# Shaping an antibody against a KTSC domain

Our target was a KTSC domain-containing protein from Ferrovibrio, and the sequence used may represent a single domain of it.

Target: MALTKLVMNPVKSSNLSAVGYDPESKTMRVEFNGGARHDYSGITPEQFTDFMSAESKGKHFHKNFRSRSSKPVRDTD

The binder was an antibody Fv, made of a VH and a VL chain.

Starting design: VH: EVQLVESGGGLVQPGGSLRLSCAASGYTFSSYTIHWVRQAPGKGLEWIGGIRPSSGNTIFSPKFKGRFTISADTSKNTAYLQMNSLRAEDTAVYYCARVNDALSIDYWGQGTLVTVSS VL: DIQMTQSPSSLSASVGDRVTITCRASSSVSQSVFHWYQQKPGKAPKLLIYSTSKLQSGVPSRFSGSRSGTDFTLTISSLQPEDFATYYCQQIYVVPIMWTFGQGTKVEIK

The predicted pose of the binder on its target:
């Protein structure tokens, strides 16, 4: 599946605007409030569902994913 | 060896409440989520919800949100299912289930029967 | 809302037969994971195949899982006496989080 067509789901957060996930490639895509998008690899389905179940996605992201390597997304999709 | 042992099932009247326990052993309890799945007599499997013991975060099937709650006590390696306002259709075997990083249930308990009847 | 169709609901087969069980997923398969479970009477289910096609440890190689589009298939290449059981597929959506089981397929002795 092409990651450029990854479905993005809006989230309420002071820092994050939307999040998407592809279980096959284990890639999480995060869109920040400024519009920038970054891909995080090696994210298991369980880790993503834990993130989506968090009361504060901003706090969860900061605690669990911020220190991981990421790649900027060049495509607007 | 990984073991999950449910307890607390039994006969309860409609409108009653019951708390089920799931005692876990043979692995690091805080490293996996615990889920509850039920099976009415002669019927299929139905997911209720789950908990991450290290954080207390829960997820629920929309069907059960509000009537059932899930908690865990990491000092006792035990997860709990609190069931309120029970009805006859809640009669089922209740399984606790360990869920791994692929979201698959790799270990099941033997189940505990809950019968809701007057 | 979100539903899987598992077919057939039951089948009768002889030892040595090739058995095929199918679950049809919704069109949203790119945001889902798929597993298969086996359950014998009076016992808890056990994991058979995870992530569409990966065999769980201890599961015989006569079991296989595959996908074609939205159809997920469990195949038993040569049915053995211990394989008479009920089989459940499971689809888990990760957004929105939703855990679903198929209704089951009972495999009986002919």
């Amino acid at each position: 599946m092409a990651l450029t067509k990854l479905v993005m789901n809006p989230v309420k957060s002071s820092n994050l605007s939307a999040v998407g996930y592809d279980p096959e490639s284990k890639t999480m895509r995060v869109e920040f409030n400024g519009g920038a998008r970054h891909d995080y690899s090696g994210i298991t389905p369980e880790q993503f569902t834990d993130f989506m179940s968090a009361e504060s996605k901003g706090k969860h992201f900061h605690k669990n994913f911020r220190s991981r390597s990421s790649k900027p997304v060049r495509d607007t999709d | 060896e990984v073991q999950l042992v449910e307890s607390g099932g039994g006969l309860v009247q409609p409108g009653g409440s019951l708390r089920l326990s799931c005692a876990a052993s043979g692995y690091t309890f805080s490293s996996y989520t615990i889920h509850w799945v039920r099976q009415a007599p002669g019927k299929g499997l139905e997911w209720i919800g789950g908990i991450r013991p290290s954080s207390g975060n829960t997820i629920f099937s929309p069907k059960f949100k509000g009537r059932f709650t899930i908690s865990a006590d990491t000092s006792k390696n035990t997860a709990y299912l609190q069931m309120n306002s029970l009805r006859a259709e809640d009669t089922a075997v209740y399984y606790c289930a360990r869920v791994n990083d692929a979201l698959s249930i790799d270990y099941w308990g033997q189940g505990t029967l809950v019968t809701v009847s007057s | 809302d979100i539903q899987m169709t598992q077919s057939p609901s039951s089948l009768s087969a002889s030892v040595g037969d090739r058995v095929t069980i199918t679950c049809r997923a919704s069109s949203s398969v790119s945001q889902s994971v798929f597993h298969w479970y086996q359950q014998k009477p009076g016992k808890a289910p056990k994991l058979l195949i995870y992530s569409t096609s990966k065999l769980q440890s201890g599961v015989p190689s006569r079991f296989s899982g595959s996908r074609s589009g939205t159809d997920f298939t469990l195949t038993i290449s040569s049915l053995q006496p211990e394989d008479f059981a009920t089989y459940y597929c499971q689809q888990i959506y990760v957004v929105p989080i939703m855990w679903t089981f198929g209704q089951g397929t009972k495999v009986e002795i002919k």

The site centred on a helical stretch of the target, including P45, E46, F48, T49, D50, M52 and S53, with T44, N9, Y21, P23 and E24 around it. Nothing was tested at the bench; all structures and binding effects came from computation.

Numbering runs sequentially along each chain, without an antibody scheme. Binder residues carry VH or VL, and unprefixed residues are the target's. Each mutant was made from, and compared with, the best design so far, called the parent.

## CDR-H1, CDR-H2 and the acidic helix face

The first mutant, VH R52Y, was predicted to bind far more weakly. In the parent, this CDR-H2 arginine formed salt bridges with E46 and D50. Tyrosine offered these carboxylates no positive charge, which may have mattered, but the mutant had no reliable pose to inspect.

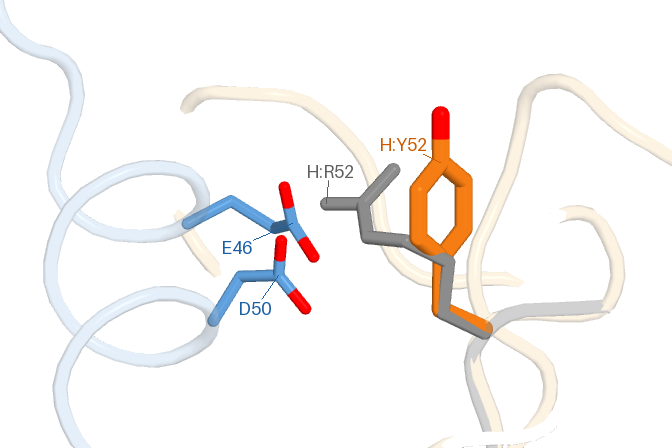
VH R52Y is overlaid on the parent's pose near E46 and D50, with the old side chain gray, the new one orange and target residues blue. Only one of the repeated predictions is pictured each time, with dashes for its possible hydrogen bonds; only those that persist from model to model count as bonds in the text.

VH R52I/VL I97F was expected to be a weaker binder. The salt bridges were again given up, while in CDR-L3 a bulky ring replaced the isoleucine lying against T49 and M52. The binding geometry was uncertain, and either mutation could have been responsible.

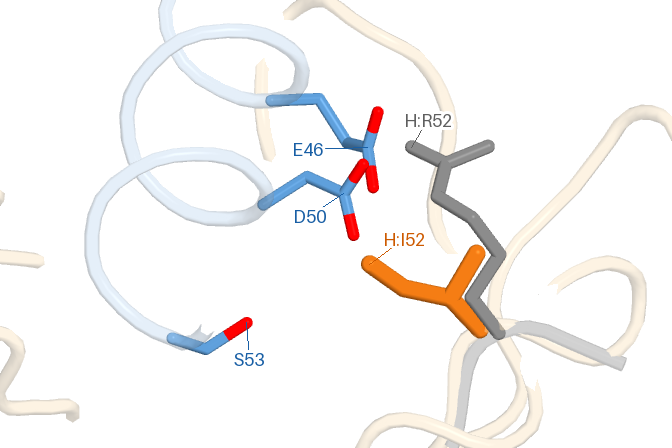
VH R52I is superimposed on the parent's pose beside E46, D50 and S53.

VH T33N left predicted binding about the same. The CDR-H1 threonine had only grazed E46, whereas asparagine hydrogen-bonded to D50. However, VH R52 stopped packing against D50, so gain and loss may have cancelled. We kept the parent.

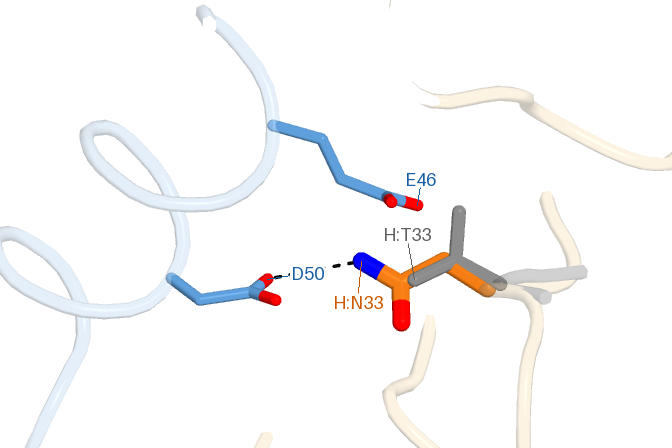
VH T33N is shown with E46 and D50.

## CDR-H3 and its neighbours on the helix

VH L103I/VL Q31L was expected to be a much weaker binder. VH L103 had rested against P45 and E46, while VL Q31 had brushed V7, N9, Y21 and P23. Isoleucine branches closer to the backbone than leucine and might have fitted poorly, but with paired mutations and no dependable pose, that remained a guess.

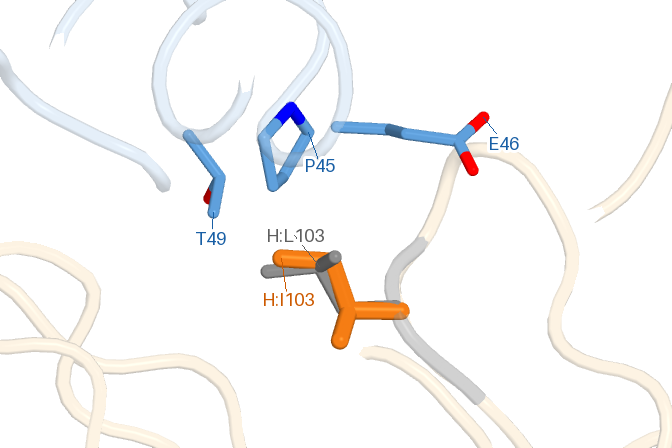
VH L103I is shown near P45, E46 and T49.

VH S55G/VH L103V, too, was predicted to bind much more weakly, and its placement was unclear. Glycine removed a serine at the edge of D50, and valine shortened the side chain facing P45 and E46. Both replacements of VH L103 were beta-branched, suggesting that leucine's shape mattered, although neither was tried alone.

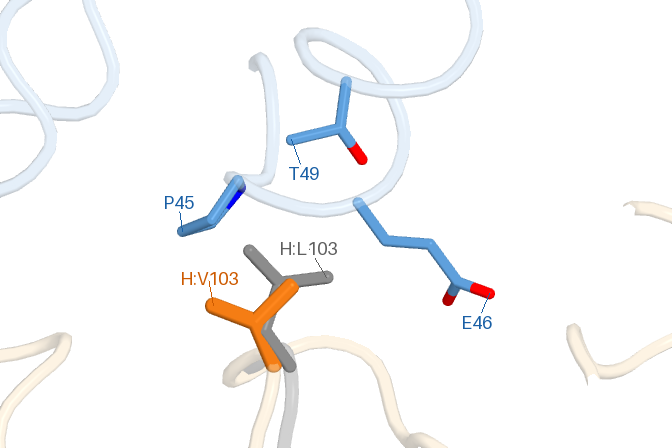
VH L103V appears with P45, E46 and T49.

## Around E46, T49 and D50

Next came VH T33S/VH R52Y, which was predicted to bind far more tightly. Where threonine had hardly reached E46, serine made hydrogen bonds to it, including through the backbone. The tyrosine exchanged arginine's salt bridges for packing along E46, T49 and D50 and a hydrogen bond to T49. VH S55 and VH N57 gained hydrogen bonds to D50, while VL V33 lost contact with P23.

Remember that this same tyrosine had fared badly beside threonine. Removing a methyl group at VH 33 plausibly let the ring and the surrounding loops settle against the helix. Serine was never tried alone on the starting design, so the credit went to the pair, and this mutant became the parent.

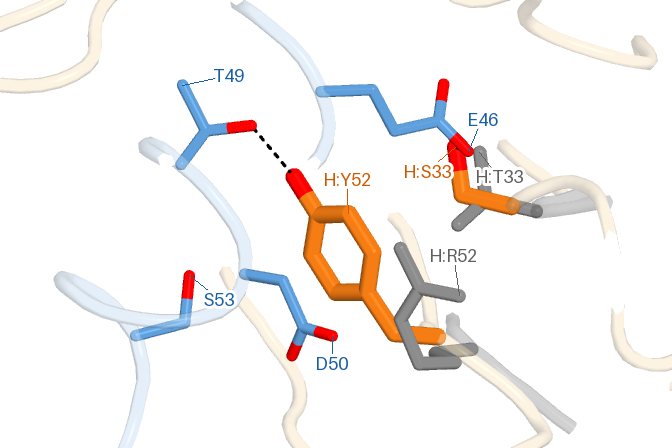
VH T33S/VH R52Y is shown facing E46, T49, D50 and S53.

VH Y52R/VL I97P was expected to be a far weaker binder. Arginine recovered the salt bridges to E46 and D50 but gave up T49, and proline touched T49 and M52. Despite some added packing elsewhere, VH S33 lost its backbone hydrogen bond to E46, and VL S30 let go of P23 and E24. Charge pairing apparently could not cover these losses, though the proline may have shared the blame.

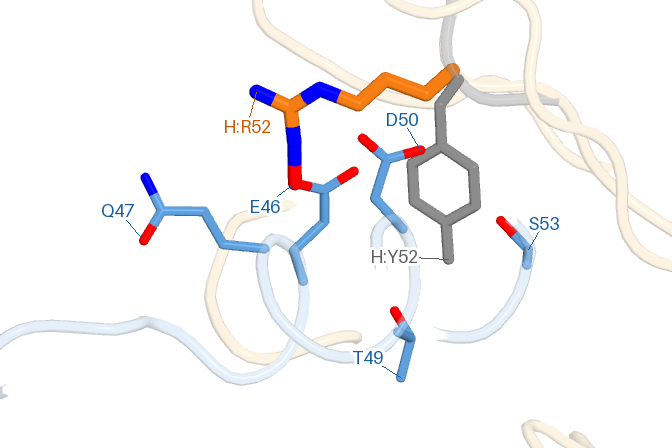
VH Y52R is shown among E46, Q47, T49, D50 and S53.

With VH S33Y/VL V33L, the design was predicted to bind much more weakly. The new tyrosine kept the backbone bond to E46, lay against E46 and T49, and bonded to the backbone of D50. The leucine reached P23 as well as P45. But serine's other bond to E46 vanished, VH Y52 lost T49, and VH N57 lost a hydrogen bond to H60. The tyrosines may have been competing for the same surface.

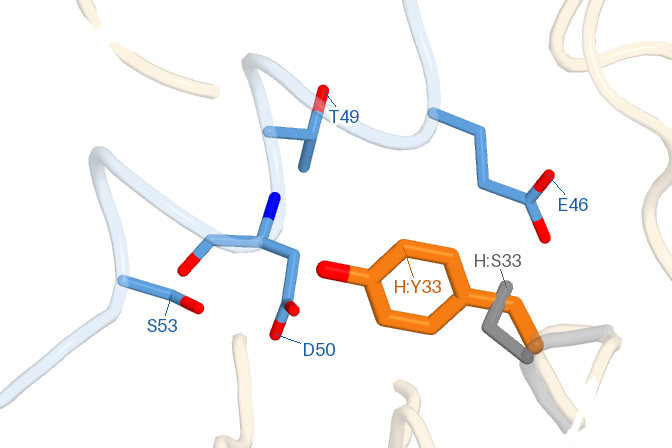
VH S33Y is drawn with E46, T49, D50 and S53.

## CDR-H2 and CDR-L1 across the site

VH I59V was expected to be a stronger binder. Isoleucine and valine both merely skimmed S53, so the contacts did not explain the gain. The valine was carried forward into the new parent.

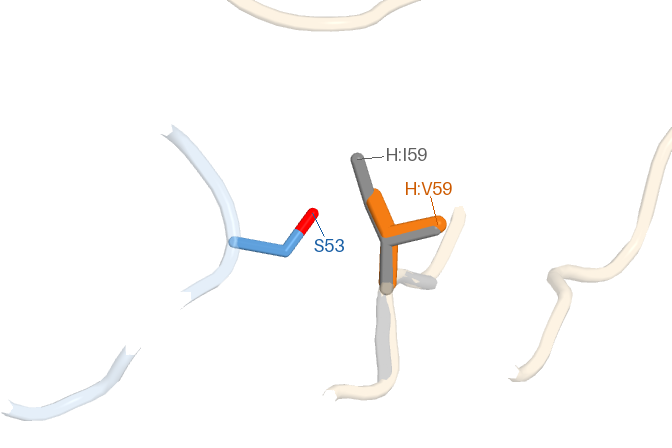
VH I59V is shown beside S53.

VH Y52R/VH S55D was predicted to bind far more weakly. The pose shifted, and arginine held only a salt bridge to D50 in place of tyrosine's broad contact. The aspartate lost serine's hydrogen bond to D50 and found no stable partner, perhaps because the carboxylates repelled each other. VH S33 also lost its bonds to E46, and VH N57 its bond to the backbone of D50.

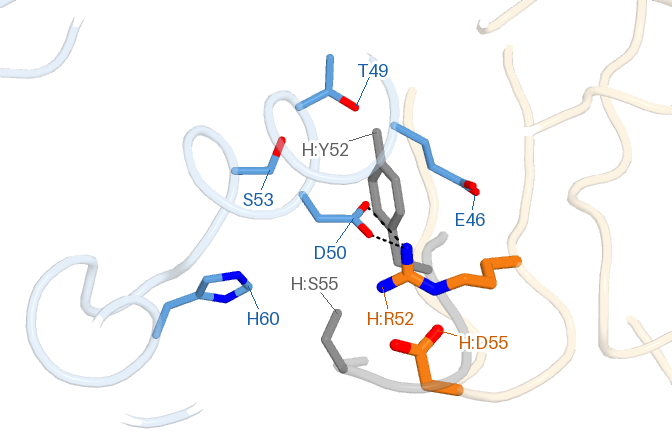
VH Y52R/VH S55D is shown with E46, T49, D50, S53 and H60.

For VH Y52N/VL S32H, the prediction was a weaker binder. Asparagine hydrogen-bonded to E46 and D50 but no longer engaged T49, and the backbone bond from VH S33 to E46 disappeared. In CDR-L1, serine had hydrogen-bonded with P23 and E24, whereas histidine only brushed P23, and VL S30 lost its hold there too. Either side of the interface could have accounted for the decline.

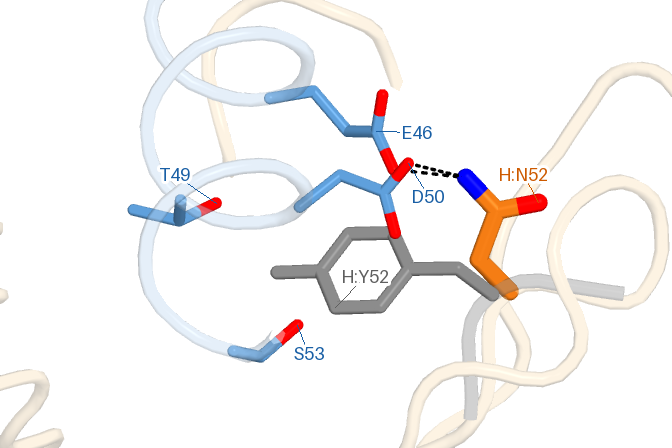
VH Y52N is shown near E46, T49, D50 and S53.

## The proline patch

VH A102M/VL V33L was predicted to bind more tightly. The CDR-H3 alanine had made no lasting contact, while methionine reached P45. Leucine retained valine's contact with P45 and added P23. Nearby, VL S32 traded a hydrogen bond to the backbone of P23 for another to E24.

Proline rings offer nonpolar surface, and the longer hydrophobic side chains probably covered it better. We could not divide the credit, and both mutations passed into the next parent.

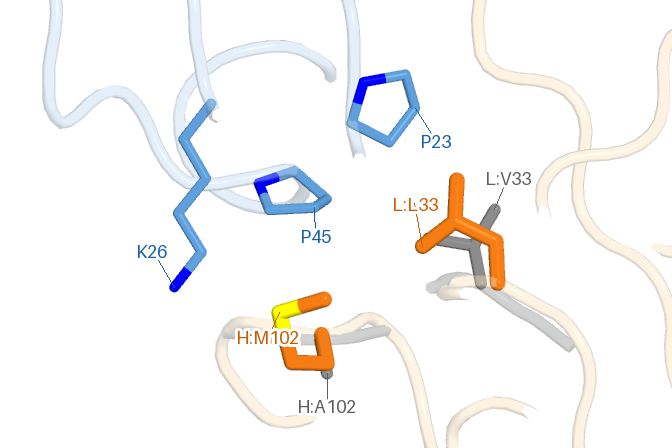
VH A102M/VL V33L is shown around P23, K26 and P45.

## The heavy-chain loops at E46

VH S33R/VH D101S was expected to be a much weaker binder. Arginine might seem a natural partner for E46, yet it only leaned against it, forming no salt bridge and forfeiting serine's hydrogen bonds. VH N57 also lost H60. At VH 101, serine preserved aspartate's contact with T44 and its backbone pairing with E46, so the contacts pointed more toward the arginine.

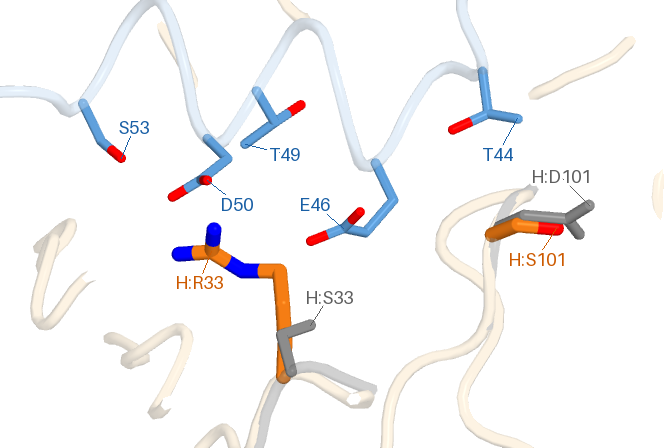
VH S33R/VH D101S is shown with T44, E46, T49, D50 and S53.

VH S33Y/VH V59I was predicted to bind far more weakly. The incoming tyrosine and the restored isoleucine both contacted T49, while VH Y52 again lost it and VH N57 again lost H60. Reversing the helpful valine mutation may have contributed, but the repeated pattern suggested that a ring at VH 33 crowded its neighbour.

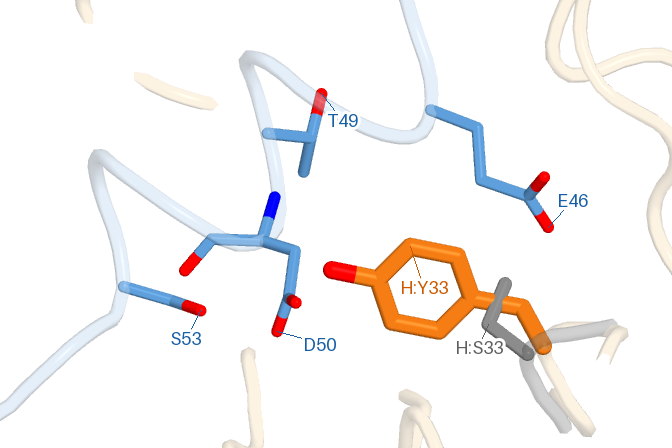
VH S33Y is shown alongside E46, T49, D50 and S53.

VH Y52H was expected to be a weaker binder. Histidine still lay along E46, T49 and D50, but hydrogen-bonded to E46 instead of T49, and VH S33 lost its backbone bond to E46. This single mutation isolated tyrosine's advantage over histidine in this parent, probably a matter of reach and hydroxyl placement.

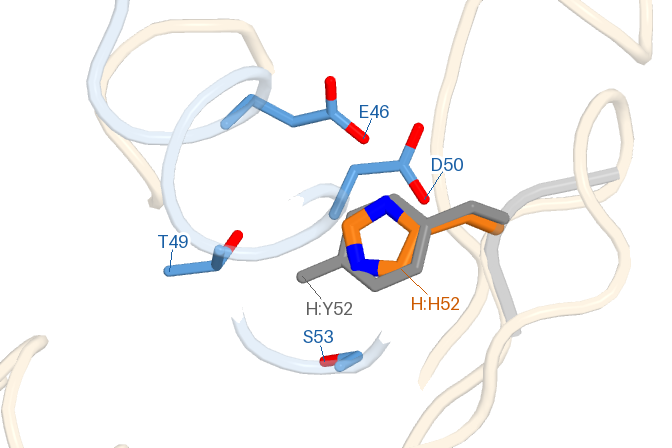
VH Y52H is drawn with E46, T49, D50 and S53.

## The whole interface

The best design carried VH T33S/VH R52Y/VH I59V/VH A102M/VL V33L. It was predicted to bind far more tightly than the starting design, with a confidently modelled interface.

Final design: VH: EVQLVESGGGLVQPGGSLRLSCAASGYTFSSYSIHWVRQAPGKGLEWIGGIYPSSGNTVFSPKFKGRFTISADTSKNTAYLQMNSLRAEDTAVYYCARVNDMLSIDYWGQGTLVTVSS VL: DIQMTQSPSSLSASVGDRVTITCRASSSVSQSLFHWYQQKPGKAPKLLIYSTSKLQSGVPSRFSGSRSGTDFTLTISSLQPEDFATYYCQQIYVVPIMWTFGQGTKVEIK

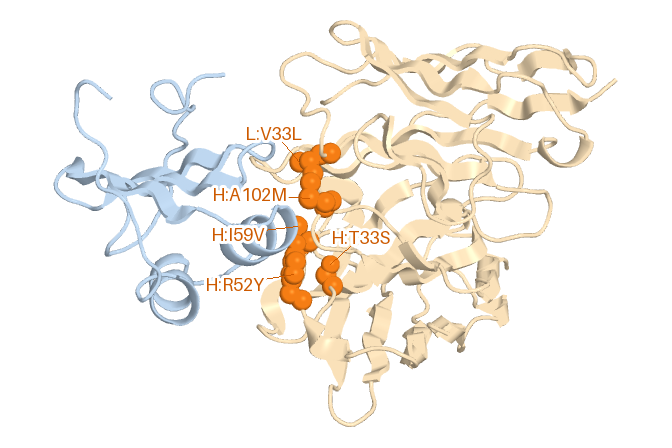
The final complex shows the target in pale blue, the binder in pale orange and side chains changed from the start as orange spheres.

So what did this target want? At E46, T49 and D50, the predictions favored a small serine at VH 33 together with tyrosine at VH 52, supported by neutral hydrogen-bonding side chains at VH 55 and VH 57. Around P45 and P23, they favored the hydrophobic combination of VH M102, VH L103 and VL L33. Valine was preferred to isoleucine at VH 59, for reasons that stayed unclear.

The best design also kept the VH D101 backbone paired with E46, small serines at VL 30 and VL 32 bonding to E24, and aliphatic VL V94, VL V95 and VL I97 over F48, T49 and M52.

The predictions argued against bulk at VH 33, and against tyrosine at VH 52 while threonine remained beside it. With less certainty, since these mutations came in pairs, they disfavored beta-branching at VH 103 and an acid at VH 55 facing D50. Even on this acidic surface, the favored design relied on close fit and neutral hydrogen bonds in place of arginine's salt bridges.